The target is ubiquitinyl hydrolase 1 from Triticum, possibly a single domain of it.

Target sequence: MFIIFLQINLQQGIHNTNEINKKFEHKNRLDKKDLVMLPVLDCDNVNNREGGRHYWVFNINLRDGRFEVLDSNRKLEDVDLMDTASTIVGAVCQLWRKHYPKQSIEHFQIIDIDVPKQISK

Starting antibody Fv, numbered sequentially along each chain: VH: QVQLVQSGAEVKKPGASVKVSCKASGYYFTIGAIHWVRQAPGQGLEWMGRIILIFNHAKYAPRLQDRVTMTRDTSTSTVYMELSSLRSEDTAVYYCARQFVKTIDYWGQGTTVTVSS VL: DVVMTQSPLSLPVTLGQPASISCKSSQSLDYSEDDSLLNWFQQRPGQSPRRLIYEVSNRASGVPDRFSGSGSGTDFTLKISRVEAEDVGVYYCMQDEKGPYTFGQGTRLEIK

Computed backbone of the complex, before any changes:
Amino acid sequence: MFIIFLQINLQQGIHNTNEINKKFEHKNRLDKKDLVMLPVLDCDNVNNREGGRHYWVFNINLRDGRFEVLDSNRKLEDVDLMDTASTIVGAVCQLWRKHYPKQSIEHFQIIDIDVPKQISK
Amino acid sequence: QVQLVQSGAEVKKPGASVKVSCKASGYYFTIGAIHWVRQAPGQGLEWMGRIILIFNHAKYAPRLQDRVTMTRDTSTSTVYMELSSLRSEDTAVYYCARQFVKTIDYWGQGTTVTVSS
Amino acid sequence: DVVMTQSPLSLPVTLGQPASISCKSSQSLDYSEDDSLLNWFQQRPGQSPRRLIYEVSNRASGVPDRFSGSGSGTDFTLKISRVEAEDVGVYYCMQDEKGPYTFGQGTRLEIK
Repeated sequence: MFIIFLQINLQQGIHNTNEINKKFEHKNRLDKKDLVMLPVLDCDNVNNREGGRHYWVFNINLRDGRFEVLDSNRKLEDVDLMDTASTIVGAVCQLWRKHYPKQSIEHFQIIDIDVPKQISK
Repeated sequence: QVQLVQSGAEVKKPGASVKVSCKASGYYFTIGAIHWVRQAPGQGLEWMGRIILIFNHAKYAPRLQDRVTMTRDTSTSTVYMELSSLRSEDTAVYYCARQFVKTIDYWGQGTTVTVSS
Repeated sequence: DVVMTQSPLSLPVTLGQPASISCKSSQSLDYSEDDSLLNWFQQRPGQSPRRLIYEVSNRASGVPDRFSGSGSGTDFTLKISRVEAEDVGVYYCMQDEKGPYTFGQGTRLEIK
């Protein structure tokens, strides 16, 4: 199974920078991976230094032809998670159309994946 | 090439309901959201709500939430907005608009709904 | 709700002259460190709105470079460097940062 992690921030809708486009360039052959994983850092309040932070993962699962949300605390009935995931789907699809036009992912469905919860912290 | 085509004008009596359709083409329908915005004669724009299509989940403006319903039909790439218990102040042009990533980029042609006795 | 206040509400302008439209929000629009989710739409007579500017200052595809947006926090501005006859219409700011999304009242631009 070929897995790649892309350390990029798509959750705020910014998706057309040189840095982001470089991660999707055809030479990186994301279309040949089984799984493209995007770690997501959610900020509950960008103006609050003491605000909580929550990490989750958004997957482009090319092997199974779907988008996946892996959040230890939330499921896809959470409205904030829905909004963020929808933003990432839109950004990913626009980037994929630009860099991998012959292999569309725009028909992919989205699911949440059960993730074990850690009790500490 | 993205298009949002809305259903035709409607005349309704107070207390009735109206259901306006918005058919999307030129992109994969489930990506993004569809917003509904209305404009009363001579007035500005009022946001009514949106439906996130991949999740089939709608959020409504608080003033309207008791009377508005937004639904989708993926087989026809169509979103519906239904407004019940119509009043004369609901007379307006109703627009659907696409949100692809974060911002609204394309608007439908508008549907005139007239509520009169 | 975030209230968006535009001024002026009516803007008569001579062809070829600059125009400036102000939009003020009742709450700060600082979604990310340096960006706000503030948009400008143009509605020509008899037409549906179209996107002019998104995220304060980014021109949408097909929008002439005589249109520019600026601002931060609570104060935002749309400028037209040289008004043309096709610019007649109503201009709206909109915030889509804090729900529910809200529009300014609109500014009617007319050629005098």

All structures and binding outcomes here are computational predictions, not assay measurements.

## Round 1

Mutating I to R at VH position 31 and S to H at VL position 32 sharply reduces predicted binding. VH I31, in CDR-H1, rests against target C93 and E106, while VL S32, in CDR-L1, only grazes target Q12. The variant has no reliable pose, so its new contacts are unknown. The starting design remains the reference, the best design so far.

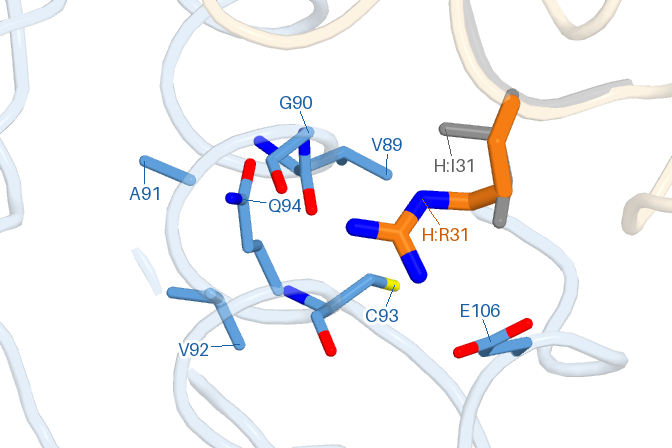
I to R at VH position 31, overlaid on the reference pose near target C93 and E106, with the old side chain gray, the new one orange and target residues blue. These views use one predicted model apiece and draw its polar contacts as dashes; the description keeps to bonds found in a majority of the models.

## Round 2

F to L at VH position 100, with Y to F at VL position 31, is strongly disfavored by the calculation. In the reference, VH F100 in CDR-H3 lies against target Q94, and VL Y31 meets target Q12. One mutation removes a ring and the other a hydroxyl, but no dependable complex emerges to show which matters.

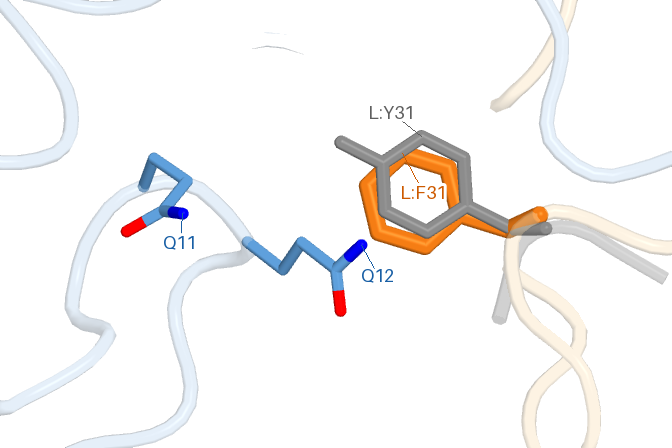
Y to F at VL position 31, overlaid on the reference pose beside target Q11 and Q12.

## Round 3

VH takes Y to W at position 28 and F to H at position 100, and computed binding goes down steeply. VH Y28 normally contacts target loop residues E106 and H107. Both replacements are aromatic, yet the modelled pose is uncertain. Tryptophan may be too bulky, or histidine too polar to replace phenylalanine against target Q94.

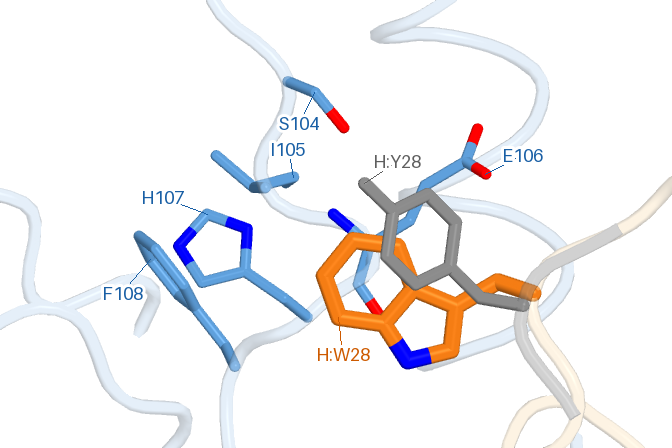
Y to W at VH position 28, overlaid on the reference pose near target E106 and H107.

## Round 4

On its own, F to L at VH position 100 is predicted to be very damaging. The leucine variant cannot be placed reliably, suggesting that this reference depends on the broad ring against target Q94. This mutation could by itself account for the result of round 2.

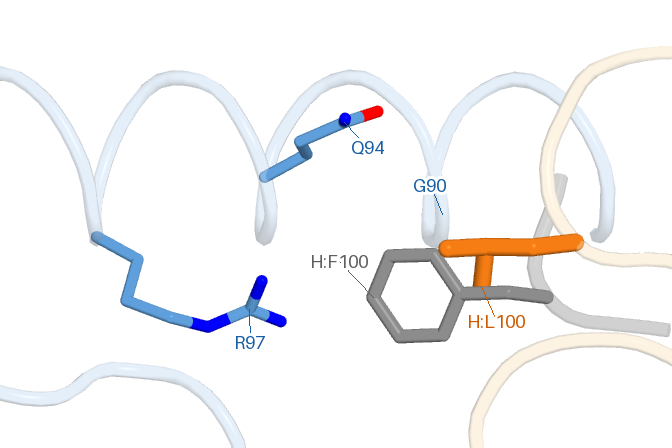
F to L at VH position 100, with target G90, Q94 and R97.

## Round 5

The single mutation I to N at VH position 52 is computed to be highly unfavorable. This CDR-H2 isoleucine sits against D83 in a target helix. Asparagine could in principle hydrogen bond to an aspartate, but no convincing pose results. Nonpolar packing is probably what the position contributes.

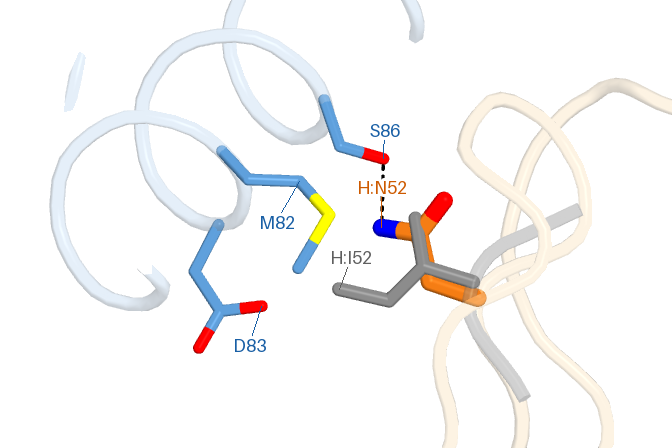
I to N at VH position 52, with target M82, D83 and S86.

## Round 6

With G to L at VH position 32, predicted binding is greatly reduced. The glycine just brushes target S86, and the variant has no well-defined placement. A light contact need not mean spare room: glycine may allow a close approach or a CDR-H1 backbone shape that a side chain would disturb.

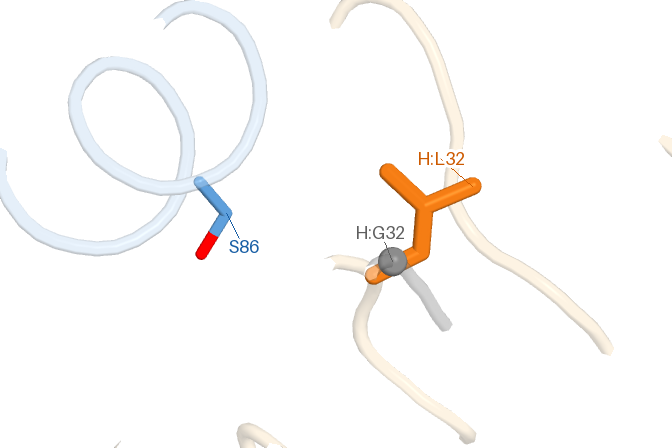
G to L at VH position 32, beside target S86.

## Round 7

Pairing I to Q at VH position 52 with S to L at VL position 32 is heavily disfavored by the calculation. The original residues contact target D83 and, faintly, Q12, respectively; the new contacts cannot be assigned. A polar amide again replaces VH I52, echoing round 5, though the VL mutation may also contribute.

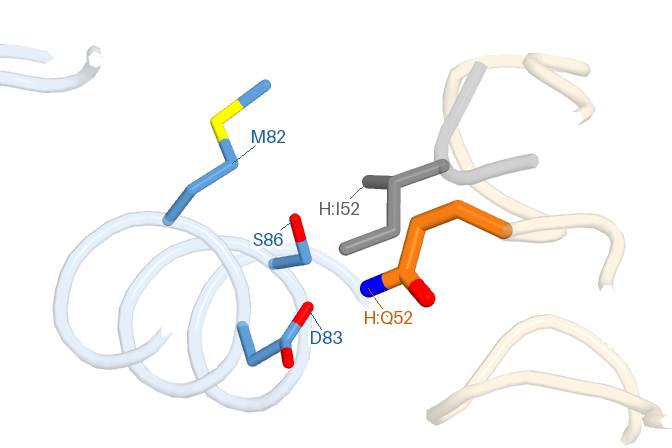
I to Q at VH position 52, with target M82, D83 and S86.

## Round 8

Two VH mutations, Y to H at position 28 and I to R at position 31, send computed binding far down. Both original side chains lean on target E106. Arginine might seem a natural partner for that glutamate, but the variant yields no trustworthy pose. A nearby opposite charge does not guarantee a salt bridge.

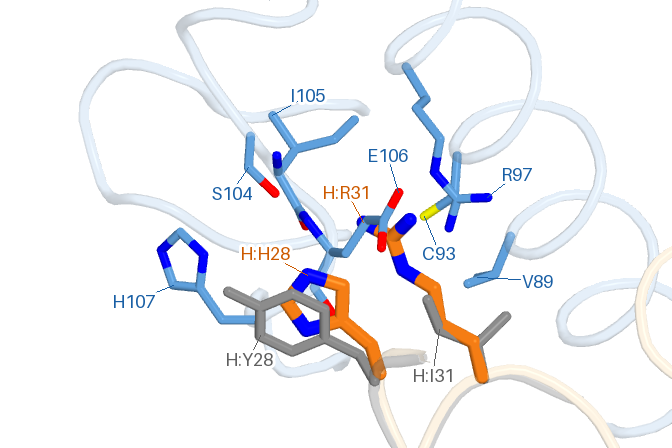
Y to H at VH position 28 and I to R at VH position 31, overlaid on the reference pose near target C93, E106 and H107.

## Round 9

I to F at VH position 31, together with I to R at VH position 52, is predicted to be severely damaging. The first isoleucine fits against target C93 and E106, the second against target D83. Both replacements are larger, so crowding is plausible, although the modelled complex is too uncertain to confirm it.

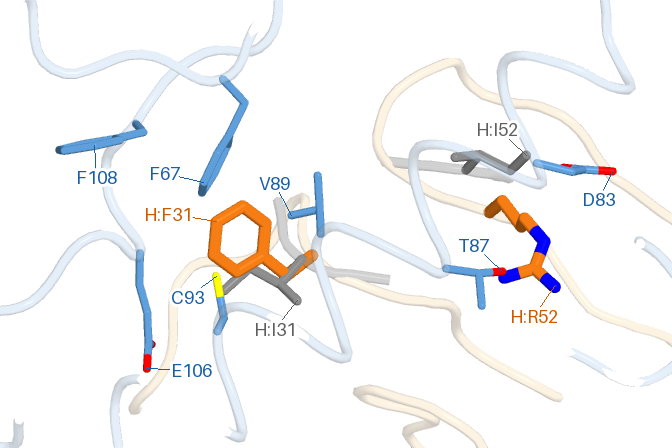
I to F at VH position 31 and I to R at VH position 52, with target D83, C93 and E106.

## Round 10

VL takes Y to L at position 31 and D to Y at position 35, and predicted binding is improved. Where VL Y31 contacts target Q12, leucine meets Q11. VL D35 only skims target I14, whereas tyrosine lies against Q12 and hydrogen bonds to its backbone. Elsewhere, VH I54 gains contact with target V89, and VH V101 loses target G13 and H15.

Tyrosine's reach and hydrogen bonding may suit this target loop, but neither mutation is tested alone. Both enter the new reference.

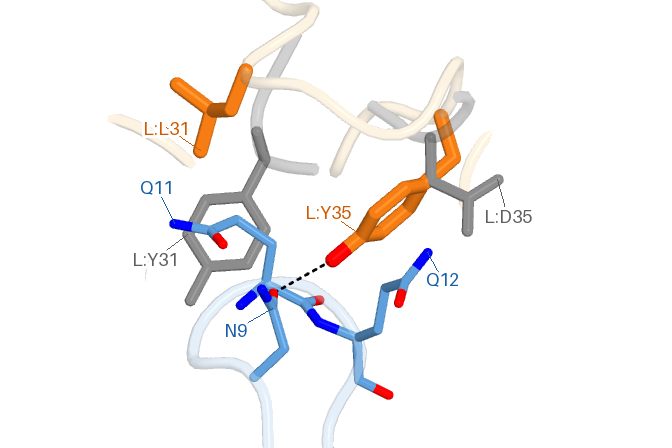
Y to L at VL position 31 and D to Y at VL position 35 near target Q11 and Q12, with the earlier binder overlaid on the variant's pose.

## Round 11

Combining I to T at VH position 31 with Y to I at VL position 35 is computed to be very unfavorable. No reliable pose is found. Threonine offers less nonpolar surface to target C93, and isoleucine's side chain cannot hydrogen bond to the target Q12 backbone, so either could be responsible.

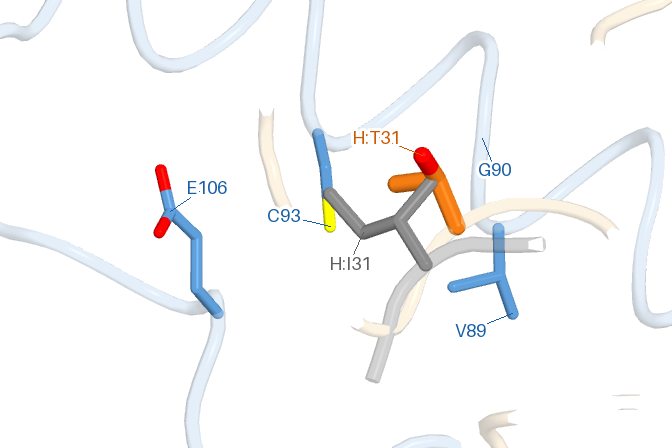
I to T at VH position 31, with target V89, C93 and E106.

## Round 12

After R to I at VH position 50 and H to S at VH position 57, computed binding drops sharply. In the reference, VH R50 forms a salt bridge with target D83, and VH H57 touches target M82. Removing both the charge and the ring may explain why this variant has no clear pose.

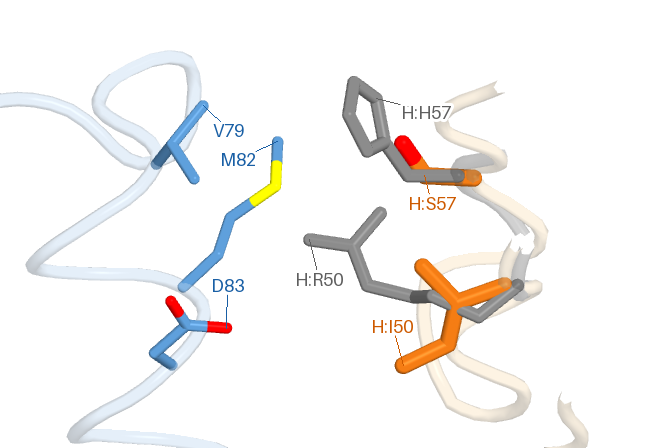
R to I at VH position 50 and H to S at VH position 57, overlaid on the reference pose near target V79, M82 and D83.

## Round 13

K to N at VH position 102, plus Y to V at VL position 35, is strongly disfavored by the calculation. VH K102 makes only glancing contacts with target L10 through G13 and T87, while VL Y35 engages target Q12. The variant's contacts are unresolved, but the shorter side chains may fail to reach this loop.

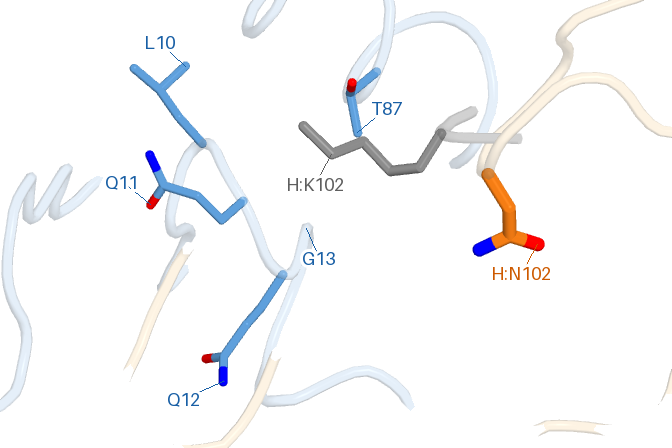
K to N at VH position 102, overlaid on the reference pose near target Q11, Q12 and T87.

## Round 14

With V to A at VL position 56 and G to K at VL position 99, computed binding goes up substantially. In CDR-L3, glycine has no lasting target contact, whereas lysine forms a salt bridge with target D83. Neither valine nor alanine at VL position 56, in CDR-L2, consistently touches the target. VH I52 gains contact with target M82, while VL L31 loses target Q11 and VL Y35 loses its packing and hydrogen bond with target Q12.

The added salt bridge is the likeliest explanation, though it is not tested separately. The reference now carries both mutations.

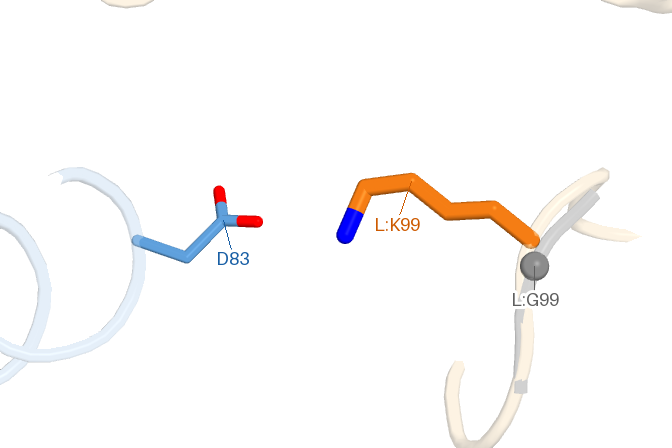
G to K at VL position 99 beside target D83, with the earlier binder overlaid on the variant's pose.

## Round 15

F to L at VH position 100, applied to the current reference, is predicted to be advantageous. Leucine rests against target Q94 just as phenylalanine does, so the contacts do not explain the gain. The reversal from round 4 shows that context matters: the intervening VL mutations may steady the complex enough to accommodate a smaller side chain. VH L100 joins the reference.

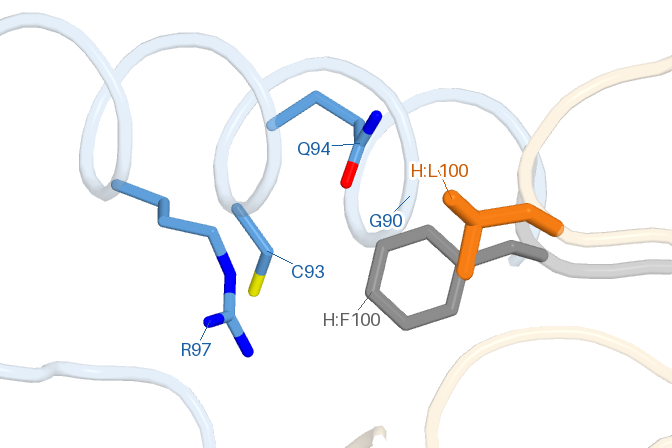
F to L at VH position 100, with target G90, C93, Q94 and R97.

## Round 16

Mutating D to V at VL position 30 and E to W at VL position 33 reduces predicted binding. Neither CDR-L1 position holds a target contact before or after. VL E55 gains a hydrogen bond to target H15, while VL Y35 loses a contact with target I14. Replacing two acids with hydrophobic residues may act indirectly by shifting the loop.

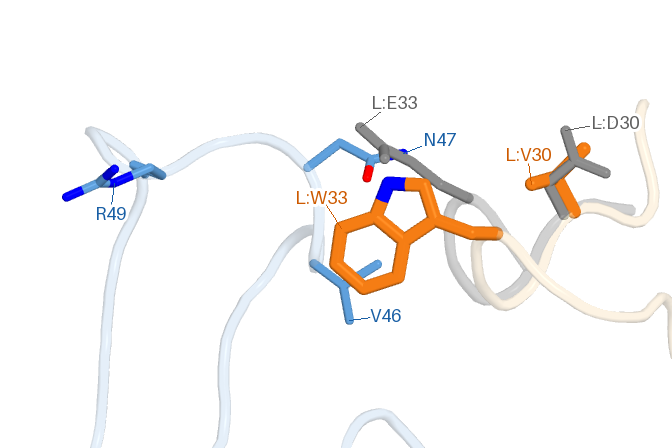
D to V at VL position 30 and E to W at VL position 33, with target V46, N47 and R49.

## Round 17

I to F at VH position 31, alongside G to A at VH position 32, is computed to be highly unfavorable. The isoleucine contacts target C93 and E106, and the glycine lightly meets target S86. The variant lacks a dependable pose. As rounds 6 and 9 also suggest, this stretch may have little room for added bulk.

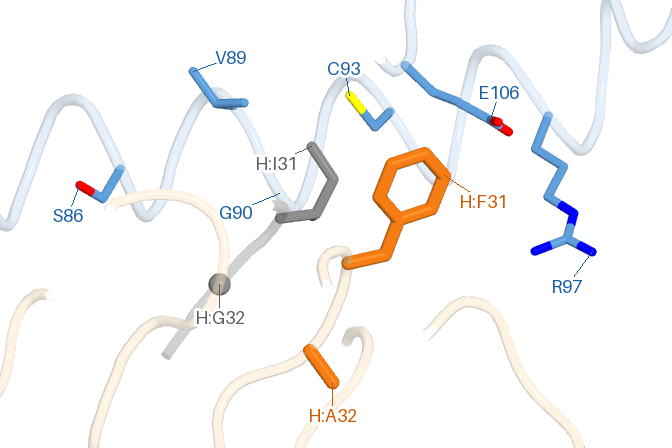
I to F at VH position 31 and G to A at VH position 32, with target S86, C93 and E106.

## What the predictions favor

The best design overall is the reference from round 15: VH: QVQLVQSGAEVKKPGASVKVSCKASGYYFTIGAIHWVRQAPGQGLEWMGRIILIFNHAKYAPRLQDRVTMTRDTSTSTVYMELSSLRSEDTAVYYCARQLVKTIDYWGQGTTVTVSS VL: DVVMTQSPLSLPVTLGQPASISCKSSQSLDLSEDYSLLNWFQQRPGQSPRRLIYEASNRASGVPDRFSGSGSGTDFTLKISRVEAEDVGVYYCMQDEKKPYTFGQGTRLEIK

It carries VH L100 and VL L31, Y35, A56 and K99. Predicted binding is greatly improved over the start, and the interface is modelled with confidence.

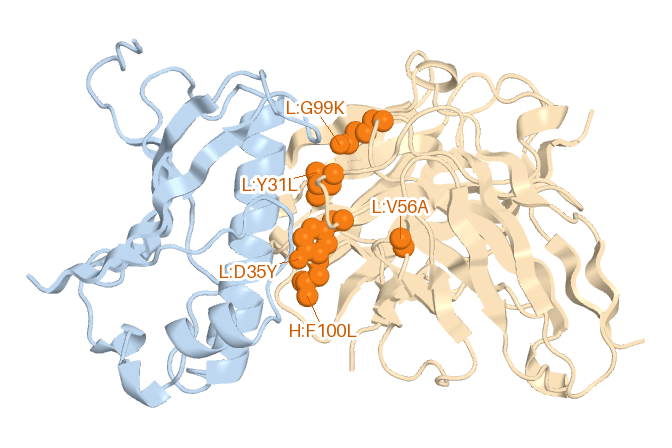
The whole final complex, with the target pale blue, the binder pale orange and side chains that differ from the start as orange spheres.

The predictions favor positive side chains at VH R50 and VL K99, both paired with target D83, amid largely nonpolar and aromatic packing. VH I52 and H57 meet target M82, VH I54 meets target I110, and VH F55 spans target L76, M82, A85 and I110. Farther along, VH I31, L100 and V101 set aliphatic side chains against target C93, Q94 and the G90–A91 stretch, respectively. On the target's loops, aromatic VH Y28 covers E106 and H107, while VL L31 and Y35 contact Q12 and I14.

The clearest things to avoid, each disfavored alone, are polar asparagine at VH position 52 and bulky leucine at VH position 32. Replacing VH Y28, I31 or R50, shrinking VL Y35, and making VL D30 and E33 hydrophobic are also disfavored, though tested only in pairs. At VH position 100, leucine is favored with the four VL mutations in place and strongly disfavored in the starting design.